# Nanobody substitutions against a Campylobacter protein

The target was a formyltransferase domain-containing protein from Campylobacter, possibly a single domain of it.

Target sequence: MNEVKEIFVSIGRDDINESMGSLLSCGVIDSMDIMALVSAIENRYKKSLDAQFITRDSFESFEAIKDMIDRAFGS

Starting nanobody, numbered sequentially: QLQLVESGGGLVQAGGSMRLSCAASGSVRNAAMGWHRQAPGKQRELVAAIKWDETYYDDSVKGRFTISRDNTKNTVYLQMNSLKVEDTAVYYCARTEEVGDGLVAYWGQGTQVTVSS

Predicted starting complex, target first:
Amino acid sequence: MNEVKEIFVSIGRDDINESMGSLLSCGVIDSMDIMALVSAIENRYKKSLDAQFITRDSFESFEAIKDMIDRAFGS
Amino acid sequence: QLQLVESGGGLVQAGGSMRLSCAASGSVRNAAMGWHRQAPGKQRELVAAIKWDETYYDDSVKGRFTISRDNTKNTVYLQMNSLKVEDTAVYYCARTEEVGDGLVAYWGQGTQVTVSS
Repeated sequence: MNEVKEIFVSIGRDDINESMGSLLSCGVIDSMDIMALVSAIENRYKKSLDAQFITRDSFESFEAIKDMIDRAFGS
Repeated sequence: QLQLVESGGGLVQAGGSMRLSCAASGSVRNAAMGWHRQAPGKQRELVAAIKWDETYYDDSVKGRFTISRDNTKNTVYLQMNSLKVEDTAVYYCARTEEVGDGLVAYWGQGTQVTVSS
């Protein structure tokens, strides 16, 4: 899941890796990280991320983030 | 419902300064508050964010922009110095908060900032 790792690095969170889960629920990331992640995702894919996709479950792991991107932008 | 109202935008010459304000209808103390911008033909991008004592800045604005807040006025500010033509955009105030089991995101209507050469 290299693309999600690159997104985390781009917001200054190179401490987050794909082996981690419950990122938001356990407080590894917070609402400020979410704000930055949304912006980084929109910039990377050149598409707007609809607010309906900005949910706790979508940000709990690298897999969840990738699945959200696929659902929001198609793939 | 929570409202975010931006003000302070306008026309400014390159090298100049401008201060944007975002008045919230509720407390800004415990929320992640941020400024985003959307330039013509570009995607919206996060410029700066603040939560408690933590701040975030996009690399393109570090050292030039400062985000701050006044909890007594429920207002968040973006001080923009050394403005460049590429800073021209609509600037949006945003709020992201965890509410129970979910996330809620709020956006203002935006204020235009135009930097002329």

All structures, and all verdicts on whether binding rose, fell or held, were computed rather than measured.

## Step 1: K51G

The binder's K51, in CDR2, formed a salt bridge with target D30, hydrogen-bonded to S31 and lay against M32. Substituting glycine probably impaired binding. The variant could not be placed confidently on the target, so lost side-chain contacts were only a possible explanation.

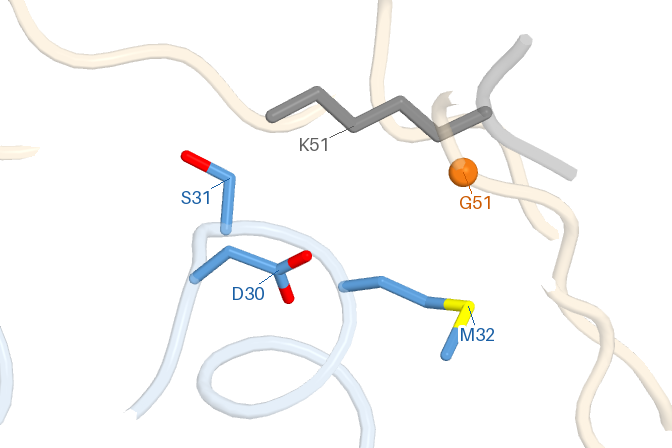
K51G, with the old side chain gray, the new residue orange and target D30, S31 and M32 blue. These views use one predicted model apiece and draw its polar contacts as dashes; only those that persist from model to model count as bonds in the text.

## Step 2: D101Q

In CDR3, D101 made a backbone hydrogen bond with target R56. Compared with the starting design, the glutamine variant showed about the same predicted affinity. The bond persisted, presumably because it did not need aspartate, and the substitution was not kept.

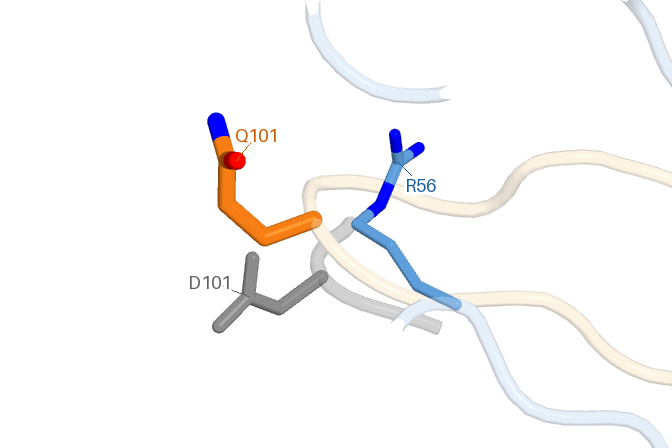
D101Q beside target R56.

## Step 3: T96R

T96, also in CDR3, only grazed target S31, I34 and M35. The T96R variant was predicted to bind far more strongly and became the working design. Arginine settled against I34 and M35, suggesting that its long aliphatic stem reached a hydrophobic surface that threonine could not. Binder Y56 also gained contact with target I11.

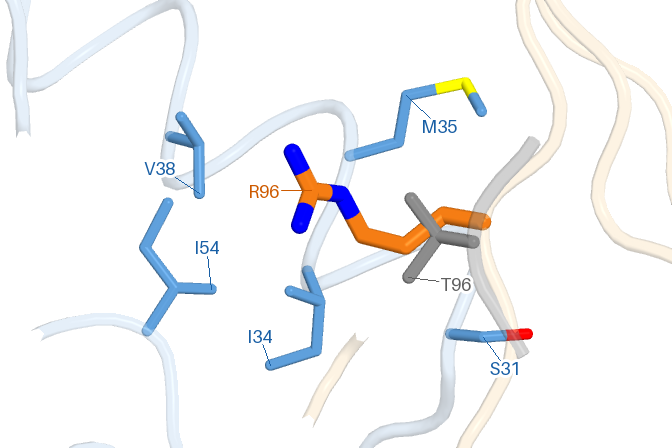
T96R among target S31, I34, M35, V38 and I54.

## Step 4: E98Q

E98 in CDR3 rested on target L24 and formed a salt bridge with R56. The computed outcome of E98Q was a loss of binding. Glutamine scarcely reached either residue, and binder G100 lost its backbone hydrogen bond to R56. With side chains so similar in size, the missing charge was the likely cause.

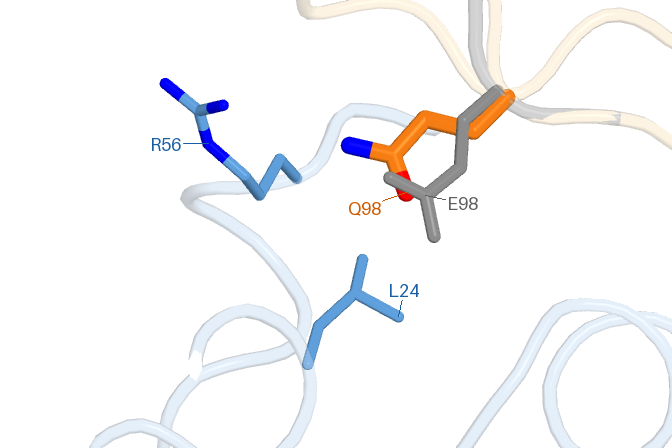
E98Q near target L24 and R56.

## Step 5: G102F

G102 in CDR3 made only glancing contact with target I54 and T55. With phenylalanine there, the complex was expected to be more stable, and G102F was carried forward. The ring lay across target Q52 and T55, apparently burying enough surface to outweigh contacts lost by its CDR3 neighbours.

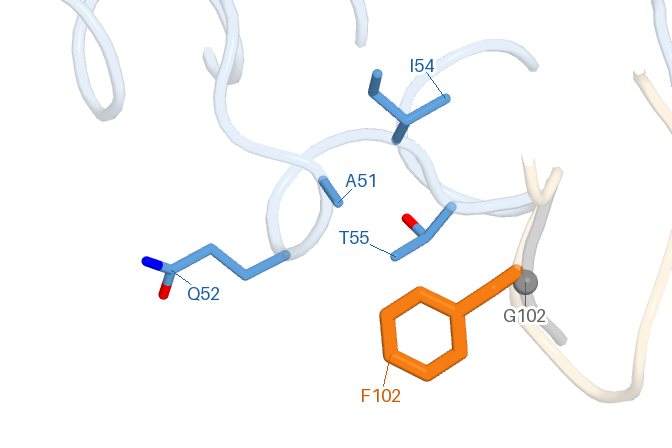
G102F with target A51, Q52, I54 and T55.

## Step 6: A32L

The binder's A32, in CDR1, sat against target S31 and M32. Introduced into the working design, A32L produced a large loss in predicted binding. Leucine additionally reached target M35, but binder H36 lost its contact there, and K51 parted from target D30 and M32. The extra bulk probably disturbed a close fit.

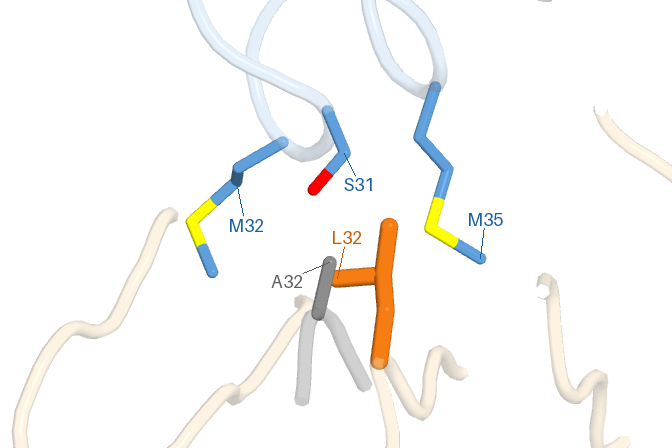
A32L with target S31, M32 and M35.

## Step 7: A32G/T55A

Here binder A32, against target S31 and M32, changed together with binder T55, a CDR2 residue that brushed M32. The predicted verdict was severe impairment. G32 traded its packing for a backbone hydrogen bond to S31, while A55 remained marginal. Losing the methyl group at 32 may have mattered, but neither substitution was tested alone.

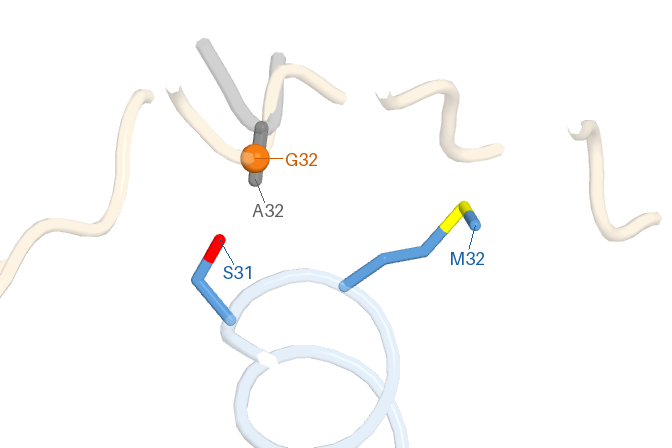
A32G beside target S31 and M32.

## Step 8: K51G

In the working design, now carrying T96R/G102F, K51 paired with target D30 and leaned on M32. The binder with glycine there showed essentially unchanged modelled affinity, and lysine stayed. G51 hardly met M32, which binder E54 now contacted. The contrast with step 1 suggested that the improved CDR3 had made lysine dispensable.

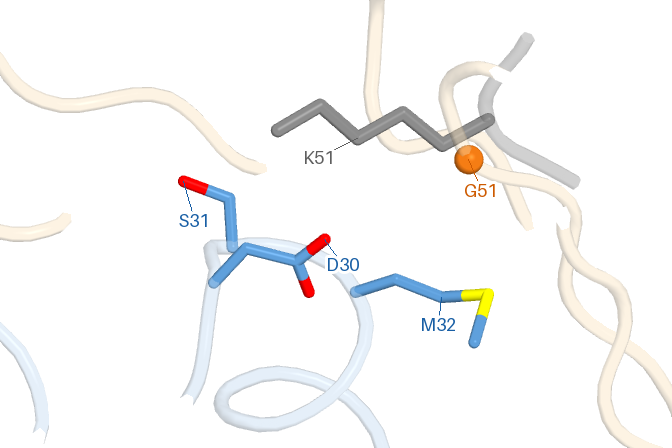
K51G near target D30, S31 and M32.

## Step 9: R96H

By now, binder R96 lay against target I34, M35 and I54. The R96H variant was predicted to bind much less strongly. Histidine retained only M35, its short ring probably unable to span the patch as arginine did.

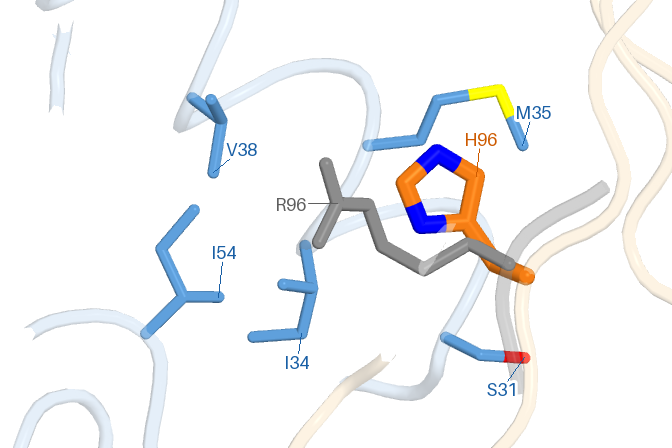
R96H among target S31, I34, M35, V38 and I54.

## Step 10: F102M

Binder F102 covered target Q52 and T55. The computed outcome of F102M was no real change, so phenylalanine remained. Methionine covered the same residues, implying that hydrophobic bulk mattered more here than aromaticity.

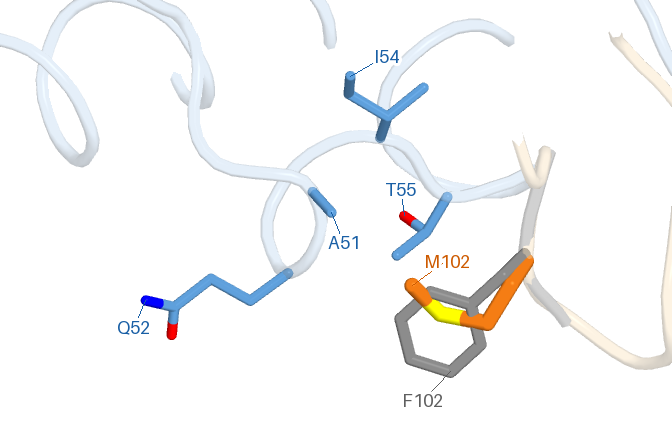
F102M with target A51, Q52, I54 and T55.

## Step 11: K51R

Arginine next replaced binder K51, the partner of target D30 and M32. The complex was expected to be about as stable as before, and K51R was not adopted. Arginine preserved the salt bridge and nestled against both residues, as might be expected of another long cation.

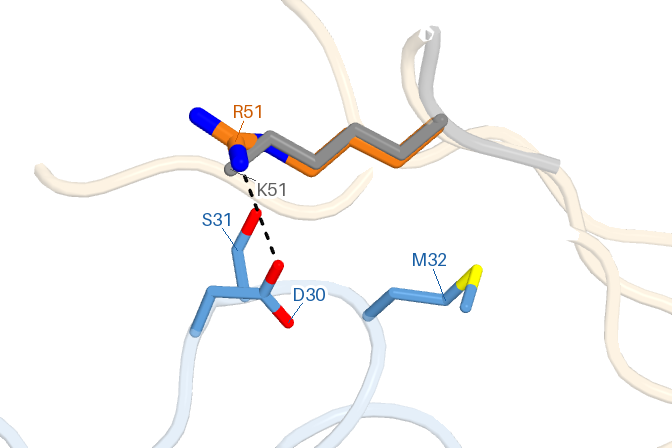
K51R near target D30, S31 and M32.

## Step 12: W52G/L103Y

W52 in CDR2 had no consistent target contact, while L103 in CDR3 touched target L24 and I34 and shared a backbone hydrogen bond with I54. Together, the substitutions produced a gain in predicted binding and entered the working design. Tyrosine kept leucine's contacts and added S31 and R56, whereas G52 stayed disengaged. The broader ring was a plausible cause, though its effect was not isolated.

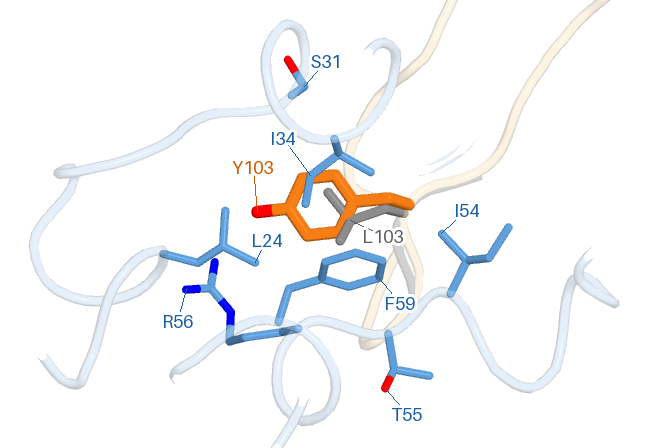
L103Y among target L24, S31, I34, I54 and R56.

## Step 13: R95G/R96Y

In CDR3, R95 skimmed target M35, and R96 spanned I34, M35 and I54. This pair probably impaired binding greatly. G95 remained peripheral, and Y96 held I34 and M35 but missed I54. Either the poorer fit at 96 or a loop loosened by glycine could have contributed.

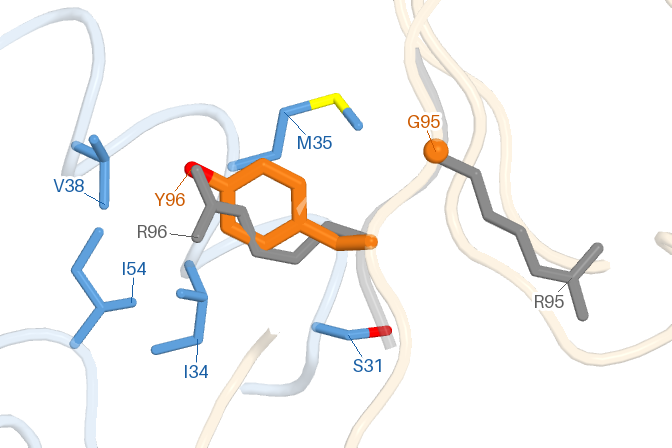
R95G/R96Y with target S31, I34, M35, V38 and I54.

## Step 14: K51L/R96H

Binder K51 engaged target D30 and M32, while R96 occupied the I34, M35 and I54 patch. Relative to the working design, the double variant showed a large drop in predicted affinity. L51 kept only M32 and H96 only M35, and binder A32 and H36 lost their packing. Step 9 suggested that histidine could account for this, although leucine's share was unknown.

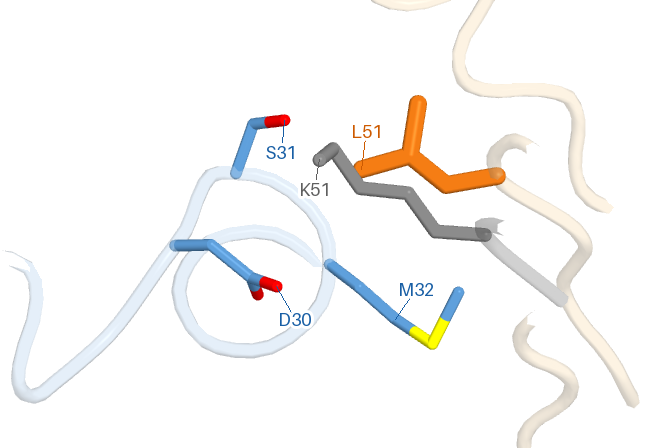
K51L beside target D30, S31 and M32.

## Step 15: E54G

The binder's E54, in CDR2, only just reached target M32. The E54G variant probably bound about as strongly and was set aside. Glycine was equally marginal. Binder K51 lost its salt bridge to target D30, again suggesting that this pairing now contributed little.

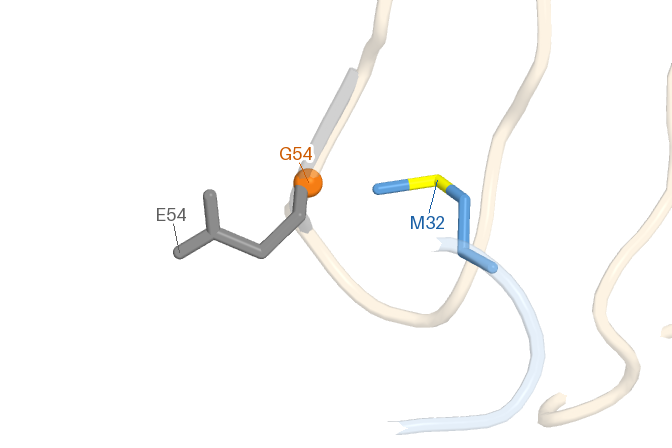
E54G near target M32.

## Step 16: Y103I

Binder Y103 contacted target L24, S31, I34 and R56, with its backbone bonded to that of I54. With isoleucine there, the complex was expected to be far less stable. I103 made no lasting contact, and binder R96 and Q43 also lost interactions. A short, beta-branched side chain may have fitted poorly where both leucine and tyrosine had been accommodated.

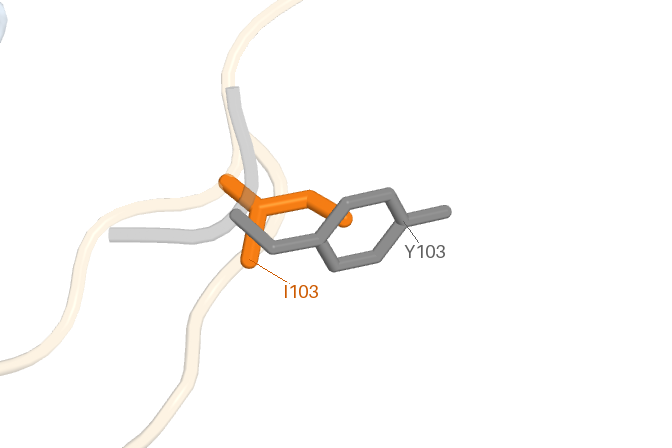
Y103I, with the old binder laid onto the new pose and no target residue close enough to draw.

## Step 17: K51H/Y56N

In CDR2, K51 met target D30 and M32, and Y56 rested on I11. Introduced into the working design, K51H/Y56N produced a loss in computed binding. No reliable pose emerged, so contacts could not explain the result or apportion it between the substitutions.

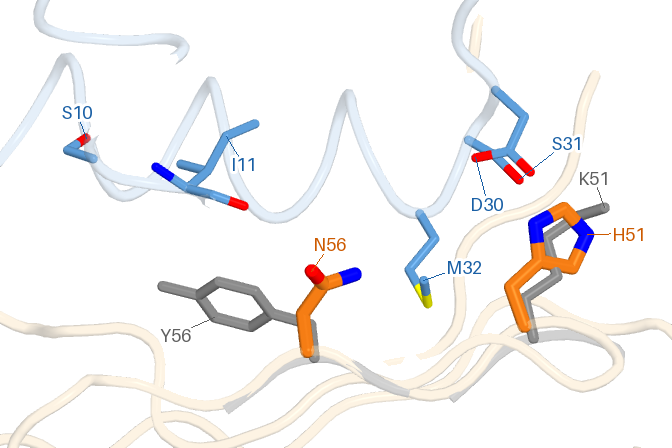
K51H/Y56N laid onto the earlier design's pose, with target S10, I11, D30, S31 and M32.

## The final design

The best design in the series carried W52G/T96R/G102F/L103Y. It had a confidently modelled interface and was predicted to bind far better than the start.

Final sequence: QLQLVESGGGLVQAGGSMRLSCAASGSVRNAAMGWHRQAPGKQRELVAAIKGDETYYDDSVKGRFTISRDNTKNTVYLQMNSLKVEDTAVYYCARREEVGDFYVAYWGQGTQVTVSS

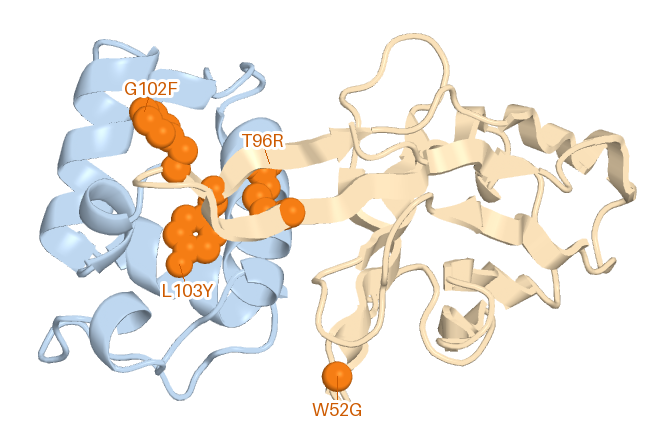
The final complex, with the target pale blue, the binder pale orange and side chains differing from the start as orange spheres.

## What the target wanted from a binder

The predictions favored a CDR3 that covered the target's hydrophobic surface at L24, I34, M35 and I54. At binder position 96, that meant long, flexible arginine, which far outperformed threonine and histidine. Position 103 suited tyrosine, adopted alongside W52G, and 102 suited a bulky hydrophobe, either phenylalanine or methionine. A negative charge was preferred at 98, opposite target R56.

Outside CDR3, small alanine fared best at binder position 32, while framework H36 and L46 lay against target M35 but were never varied. A cation at 51 could pair with target D30, though it seemed optional once CDR3 had improved.

The predictions argued against shortening the binder's side chain at 96, neutralizing 98, placing isoleucine at 103 or crowding 32 with leucine. Glycine at 32 and tyrosine at 96 were also suspect, although each was tried only with a second substitution.